Mutations in a helical minibinder against a ComK family protein

The target was a ComK family protein from an Acholeplasmataceae bacterium, possibly one domain of it: MIKYIINTPYGSKIIKQGEIVESKLNNLSIIKRLCLQNLFTYEGYLKAVTKIFNVKHNIPVYINKDNLFIPIKRVREYDNIWINYQTVLTFYETNSKTTIVFNDYEKIIINLKYNLFNRRVELLNRIVKYQKTSKNTPFLNLKP

The starting binder had 63 residues: MLRLKRSEKEYEEQFREIMREIREEMRKNVNNKPRRKQLEKAARILEEEFKKFEKEFKKEEKQ

Predicted starting complex, target first:
Amino acid sequence: MIKYIINTPYGSKIIKQGEIVESKLNNLSIIKRLCLQNLFTYEGYLKAVTKIFNVKHNIPVYINKDNLFIPIKRVREYDNIWINYQTVLTFYETNSKTTIVFNDYEKIIINLKYNLFNRRVELLNRIVKYQKTSKNTPFLNLKP
Amino acid sequence: MLRLKRSEKEYEEQFREIMREIREEMRKNVNNKPRRKQLEKAARILEEEFKKFEKEFKKEEKQ
Repeated sequence: MIKYIINTPYGSKIIKQGEIVESKLNNLSIIKRLCLQNLFTYEGYLKAVTKIFNVKHNIPVYINKDNLFIPIKRVREYDNIWINYQTVLTFYETNSKTTIVFNDYEKIIINLKYNLFNRRVELLNRIVKYQKTSKNTPFLNLKP
Repeated sequence: MLRLKRSEKEYEEQFREIMREIREEMRKNVNNKPRRKQLEKAARILEEEFKKFEKEFKKEEKQ
């Protein structure tokens, strides 16, 4: 399961539990590919979420039960990181930044204030709940 | 799972470092009850997960 995806000069690194996968695609392109593999487009998803939740930037992406990605910066920024919230054990504030602890006890510090990251987690939870109750997109329905 | 790639000592050191940081943040926020409650929850989650790790590691040593 993916933990987080960082950009590199030659593409991206996909950080998994005990494994690093290198890709020629940048981290946003990885997210877009995952969306397509789940039979929807990233752009269509953003348009819907923007309209429904009245949000504009840094939108979390709910792909499936194993892939719930939160960006820490604007998605086109080189130094953006996509955090898979499904692999997050806990997070807490450290010195105006956020420490994220993954289920394998890896710890990273992201350059995002705790309150901002937490608001994105809350938005992600609202998106998941909306999809579960709406049933207007069958391939996005949650399974218990 | 990934515990086979790291020693028990490495996992224990990571757990203790994280717990030390959480306790230090609690002290910095002594007058911020909501923040302290969040940190206490994080500490409890980490302790519970570490207990599961200890059980799994002990099984592996017996084999």

The site lay mainly on the target's strands, at Leu89, Thr90, Tyr92, Glu93, Thr94, Val101, Tyr105, Glu106 and Lys107, along with loop residues Gln17, Asn95 and Asp104 and helical Tyr114. All structures and binding effects described here were computed, not measured. Mutations always refer to the binder, and each design was built on and compared with the current lead, initially the starting sequence.

The first design carried E21Y, in helix 1. The starting binder had no reliable pose, so Glu21 had no assignable partner. The design underperformed in silico. Its placement was also uncertain, leaving no contacts to explain the result.

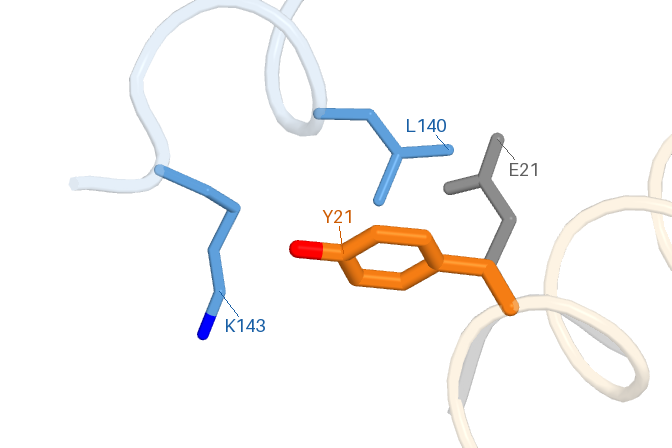
E21Y near target Leu140 and Lys143, with the old binder overlaid on the new pose, the old side chain gray, the new one orange and target residues blue. These views use one predicted model apiece and draw its polar contacts as dashes; some don't hold up in repeat predictions, and the text doesn't count them.

E49S changed a helix 2 glutamate, likewise without a known partner. Predicted binding was far stronger, and this became the current lead. The binder now had a defined pose, with Ser49 against target Leu89 and hydrogen-bonded to target Tyr105. A small hydroxyl side chain probably fitted where a long, charged one was costly to bury.

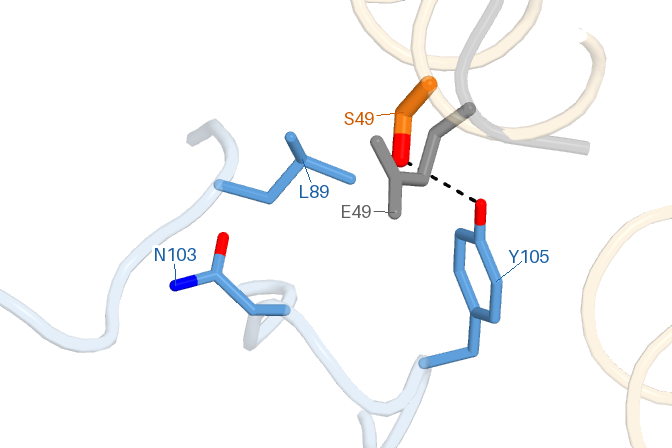
E49S with target Leu89, Asn103 and Tyr105.

I45V+L46R altered neighbors in helix 2 that both rested on target Leu89 and Thr90, with Leu46 also reaching target Tyr105. The modelled interaction got much weaker, and the pose became unreliable. Burying an arginine in this largely nonpolar patch was a plausible cause, though the smaller valine may have contributed.

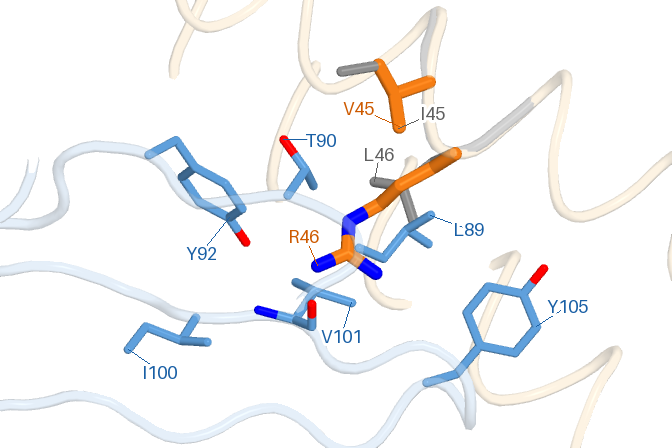
I45V+L46R overlaid on the earlier pose, near target Leu89, Thr90, Val101 and Tyr105.

E21V replaced the glutamate that, in the current lead, formed a salt bridge with target Lys107. The result was a predicted loss. Val21 only grazed the lysine, and new packing of binder Leu4 on target Gly18 did not compensate. The missing charge pair was the likely reason.

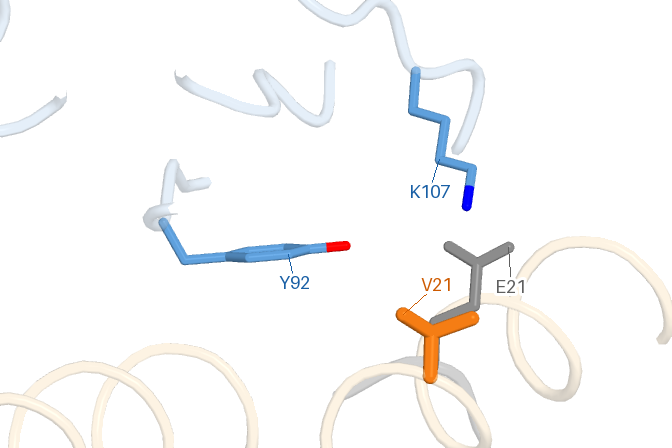
E21V with target Tyr92 and Lys107.

F15H changed a helix 1 phenylalanine in faint contact with target Tyr105. Predicted binding was weaker. His15 packed against and hydrogen-bonded to that tyrosine, and binder Gln14 also leaned on it, but binder Ser49 lost its hydrogen bond there. The histidine may have displaced a more useful partner, or supported the binder's helices less well than a large nonpolar ring.

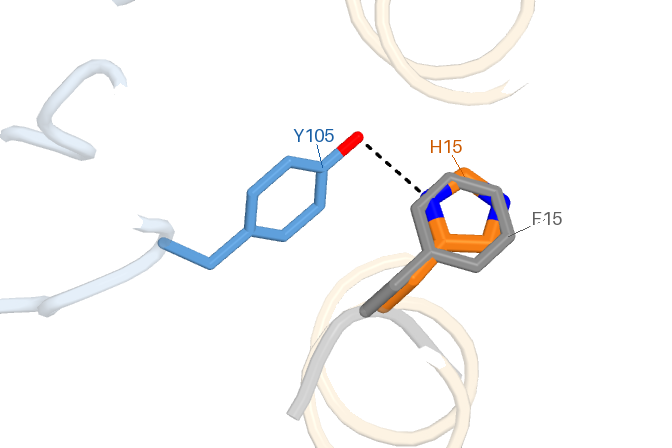
F15H with target Tyr105.

Q38Y replaced a helix 2 glutamine that hydrogen-bonded to the backbone of target Glu93 and lay against target Tyr114. This design underperformed badly in silico. Tyr38 kept only the Tyr114 contact, while binder Ile45 left target Thr90 and binder Leu46 left target Leu89. Binder Glu17 and Glu21 gained polar links to target Lys107 and Tyr92, respectively. The rigid ring seemed to shift helix 2 while offering Glu93 no polar partner.

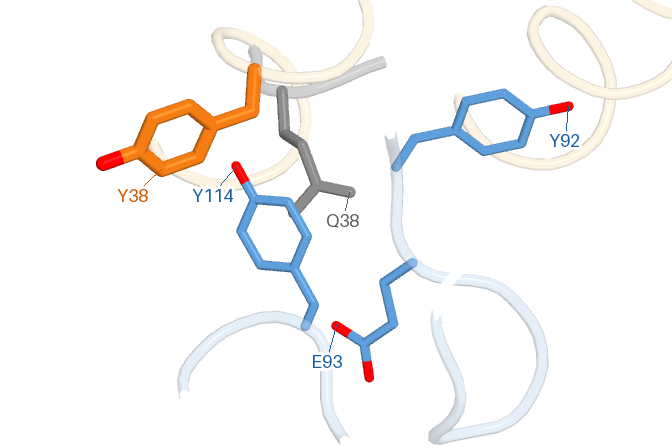
Q38Y with target Tyr92, Glu93 and Tyr114.

F15W+I18L paired mutations in helix 1, where Phe15 brushed target Tyr105 and Ile18 sat on target Val101, Tyr105 and Lys107. Predicted binding was essentially unchanged, and the current lead stayed. Trp15 packed on Tyr105 and Leu18 kept the isoleucine's partners, although binder Leu46 lost touch with target Thr90. Preserving aromatic and aliphatic character apparently sufficed.

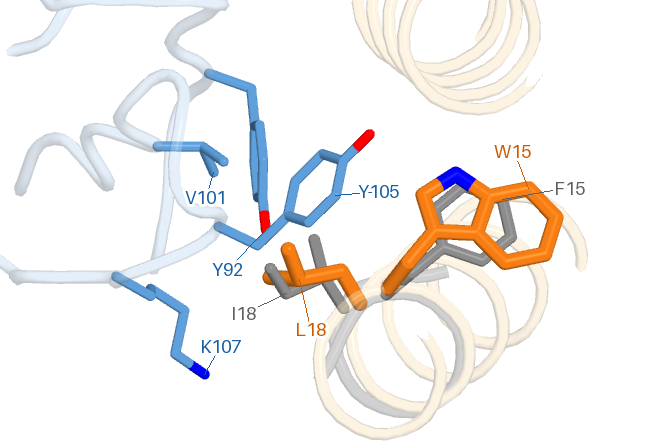
F15W+I18L with target Tyr92, Val101, Tyr105 and Lys107.

Q14R+R35K involved both helices. Gln14, in helix 1, only skimmed target Asp104 and Tyr105. Arg35, in helix 2, met target Glu93 through packing, a salt bridge and a hydrogen bond to its backbone. The pair outperformed the current lead in silico and took its place. Arg14 hydrogen-bonded to the Asp104 backbone and lay along Tyr105. Lys35 kept only the packing on Glu93, against which binder Gln38 now also packed. Arginine's reach could explain the gain, but neither mutation was tested alone.

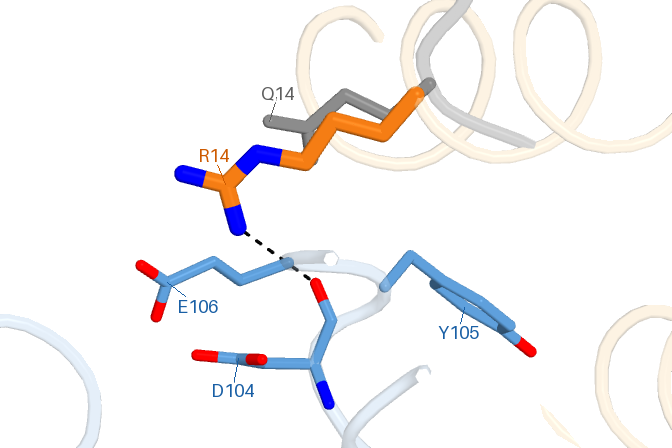
Q14R with target Asp104, Tyr105 and Glu106.

R14V+L46I removed that arginine, with its hold on target Asp104 and Tyr105, and the leucine lying across target Leu89, Thr90 and Tyr105. A large predicted loss followed. Val14 retained only Tyr105, and Ile46 only Thr90. Binder Tyr11 lost target Gln17 and Asp104, and binder Gln38 slipped off target Tyr92, though binder Glu25 gained target Thr94. Both new side chains branch close to the backbone, which may have limited their reach, but their effects could not be separated.

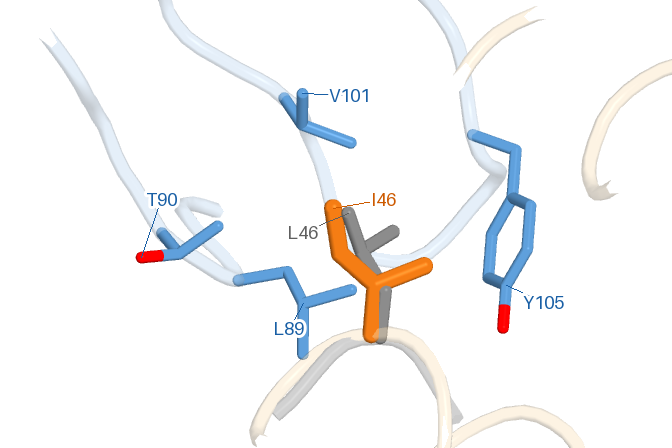
L46I with target Leu89, Thr90, Val101 and Tyr105.

E21D shortened the glutamate that packed on target Lys107 and formed a salt bridge with it. The modelled interaction held about level. Asp21 lost the packing but kept the bridge. Together with the valine result, this suggested that charge mattered more than length here.

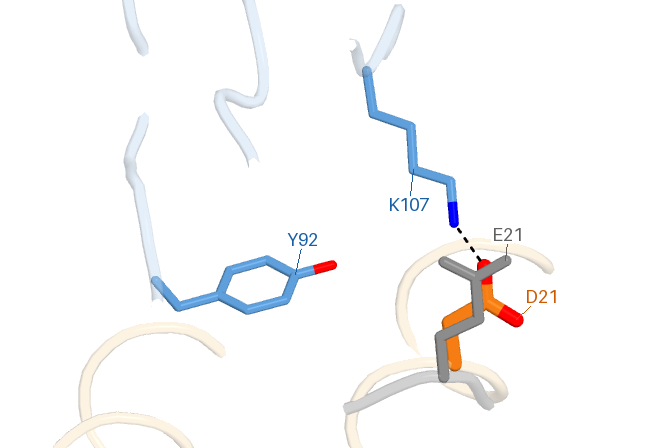
E21D with target Tyr92 and Lys107.

Q38R returned to the glutamine, which now touched target Tyr92, Glu93 and Tyr114 and bonded to the Glu93 backbone. There was no clear predicted gain or loss. Arg38 made a salt bridge with Glu93 and stayed on Tyr114. Binder Glu21 gained a hydrogen bond to target Tyr92 and binder Glu25 packed on target Thr94, while binder Tyr11 lost its bond to target Gln17. Unlike tyrosine, flexible arginine seemed able to substitute one polar link to Glu93 for another.

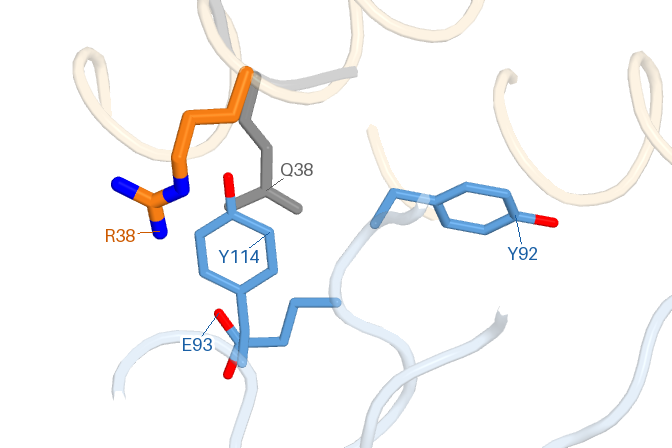
Q38R with target Tyr92, Glu93 and Tyr114.

I18V trimmed the isoleucine resting on target Val101 and Tyr105. The design performed much like the current lead in silico. Val18 kept Val101 and exchanged Tyr105 for target Lys107, while binder Arg14 gained a salt bridge with target Asp104. This spot appeared to accept aliphatic side chains of slightly different sizes.

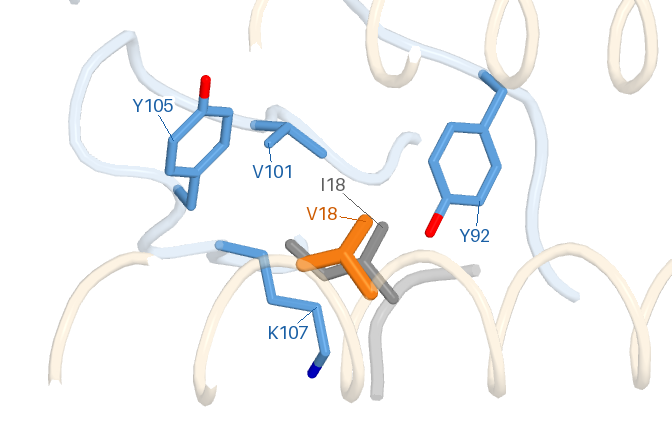
I18V with target Tyr92, Val101, Tyr105 and Lys107.

E17S changed a helix 1 glutamate with no persistent target contact. Predicted binding stayed about the same. Ser17 made none either, as expected of a position outside the interface.

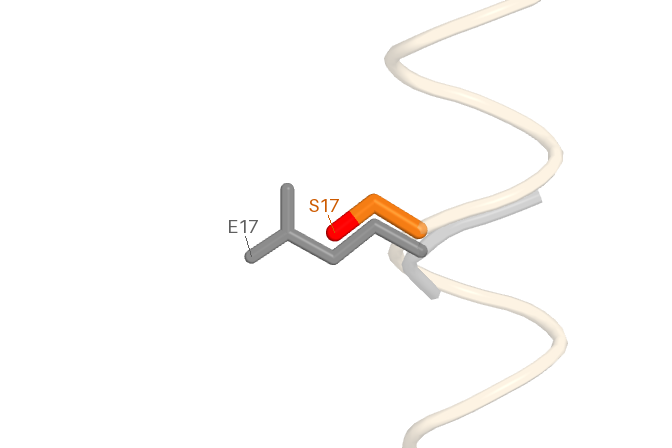
E17S, with no target residue close enough to show.

I45F+F53Y enlarged helix 2 residues, of which Ile45 lay on target Leu89 and Thr90 and Phe53 just reached target Tyr105. The modelled interaction got weaker. Tyr53 packed on Tyr105 and hydrogen-bonded to the backbone of target Asn103, but Phe45 lost Leu89. Binder Ala42 gained target Thr90 as binder Leu46 lost it, and the bond from binder Tyr11 to target Gln17 disappeared. The added bulk of either residue may have unseated the helix.

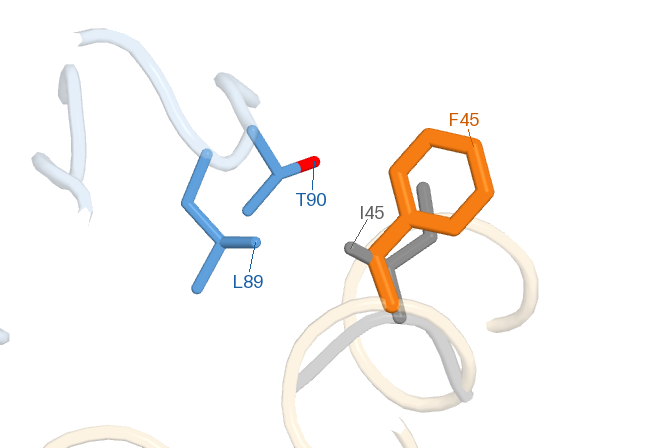
I45F with target Leu89 and Thr90.

E25T+Q38Y combined a change to helix 1 Glu25, at the fringe of target Thr94 and Asn95, with replacement of the glutamine that engaged target Tyr92, Glu93 and Tyr114. Predicted binding was far weaker, and no dependable pose emerged. Q38Y alone had caused a large predicted loss in an earlier lead, making it the likelier cause. The threonine's effect remained unknown.

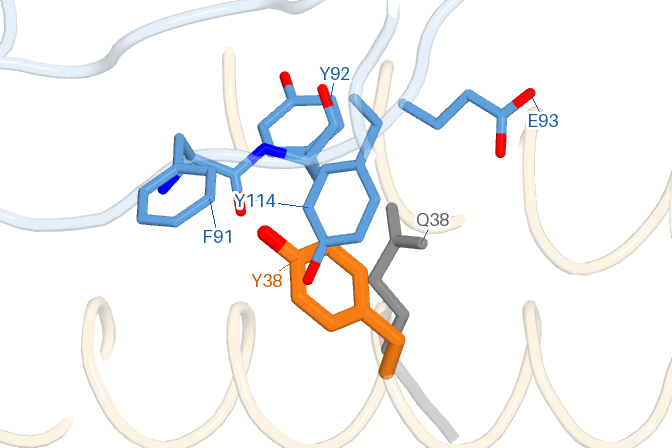
Q38Y overlaid on the earlier pose, near target Phe91, Tyr92, Glu93 and Tyr114.

F15S removed the ring that lightly touched target Tyr105. The design underperformed in silico. Ser15 still grazed that tyrosine, but binder Tyr11, Gln38 and Leu46 lost their packing on target Asp104, Tyr92 and Leu89, respectively. Such scattered losses suggested that a large nonpolar ring here helped position the helices, consistent with the histidine and tryptophan designs.

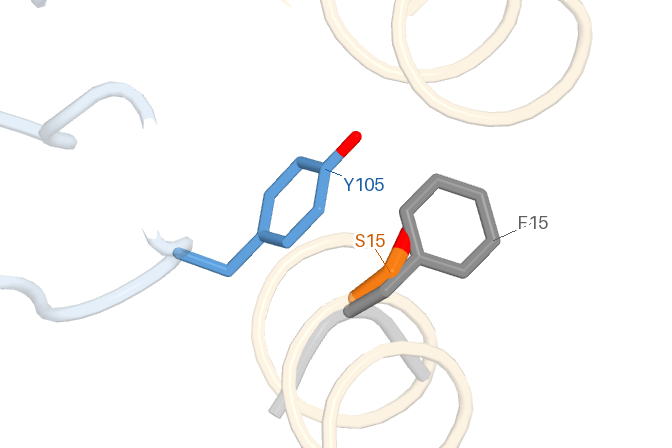
F15S with target Tyr105.

R14M+S49A replaced the arginine that bonded to the target Asp104 backbone and lay on Tyr105, and the serine that touched target Leu89 and hydrogen-bonded to Tyr105. The predicted loss was large, with no trustworthy pose left. Neither new side chain could donate a hydrogen bond, a plausible explanation that did not reveal which mutation mattered more.

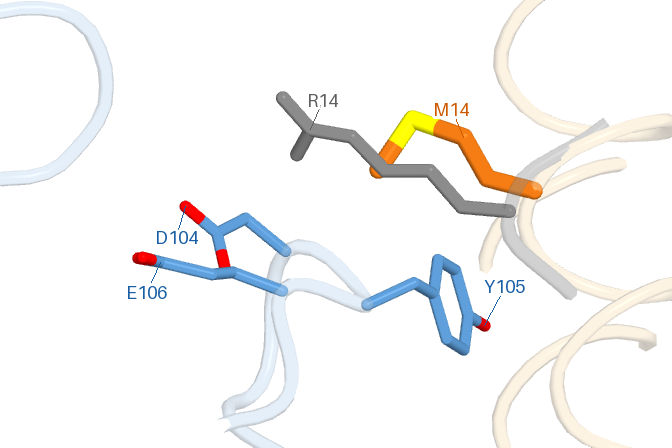
R14M overlaid on the earlier pose, near target Asp104, Tyr105 and Glu106.

K35Q+F50Y changed helix 2 at Lys35, which rested on target Glu93, and Phe50, which packed on target Tyr105 and shared a backbone hydrogen bond with it. The modelled interaction barely moved. Gln35 bonded to the Glu93 backbone, and Tyr50 preserved the phenylalanine's contacts. Binder Ala42 gained target Thr90, while binder Gln38 lost packing on target Tyr92 and Glu93. These small exchanges seemed to cancel.

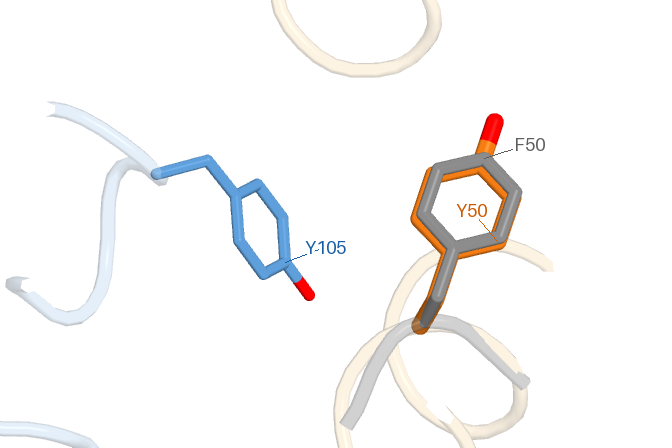
F50Y with target Tyr105.

R14Y+F53S replaced Arg14, with its contacts to target Asp104 and Tyr105, and Phe53, at the edge of that same tyrosine. Predicted binding was weaker. Tyr14 hardly reached Tyr105, and Ser53 had no lasting target contact. Binder Gln38 stopped packing on target Glu93, and binder Leu46 came off target Leu89 and Thr90. Loss of the arginine's hydrogen bond, of the phenylalanine's support for the helices, or of both could have been responsible.

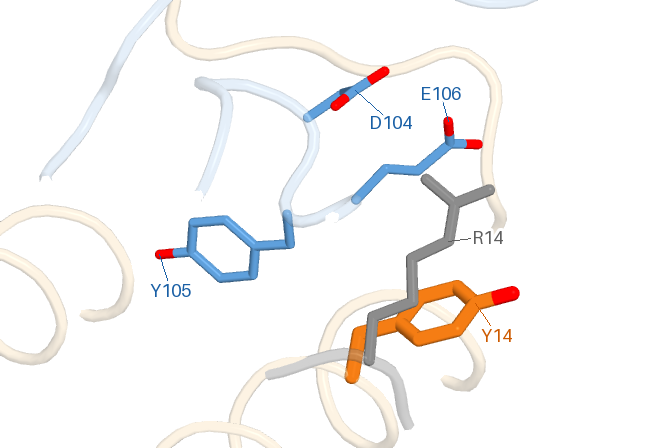
R14Y with target Asp104, Tyr105 and Glu106.

The best design overall was Q14R+R35K+E49S, with a confidently modelled interface and far stronger predicted binding than the start: MLRLKRSEKEYEERFREIMREIREEMRKNVNNKPKRKQLEKAARILEESFKKFEKEFKKEEKQ

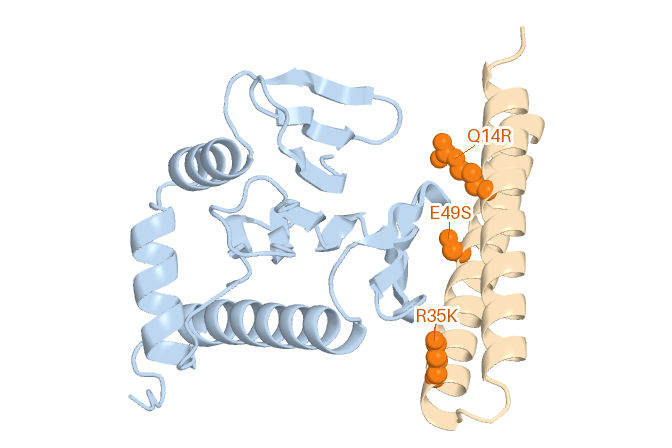
The final complex, with the target pale blue, the binder pale orange and side chains that differ from the start as orange spheres.

The predictions favored a binder that surrounded target Tyr105, using Tyr11, Arg14 and Ile18 from helix 1 and Leu46, Ser49 and Phe50 from helix 2. The clearest preference was for small, hydrogen-bonding serine over glutamate at 49. Binder Ile45 and Leu46 covered target Leu89 and Thr90, and every design that changed either fared worse, though always alongside another mutation. Binder Ile22, Leu39 and Ala42 packed on target Tyr92 but were never varied.

Around this core, the predictions favored an acid at binder position 21 for target Lys107, glutamine or arginine at 38 for target Glu93, an aliphatic residue at 18, and a large nonpolar aromatic at 15. Arginine at 14, beside target Asp104, was supported only by paired mutations. Binder positions 17 and 35 appeared tolerant, and 50 accepted tyrosine. The changes to avoid were tyrosine at 38, histidine or serine at 15, loss of the charge at 21 and, less certainly, charge or added bulk at 45 and 46.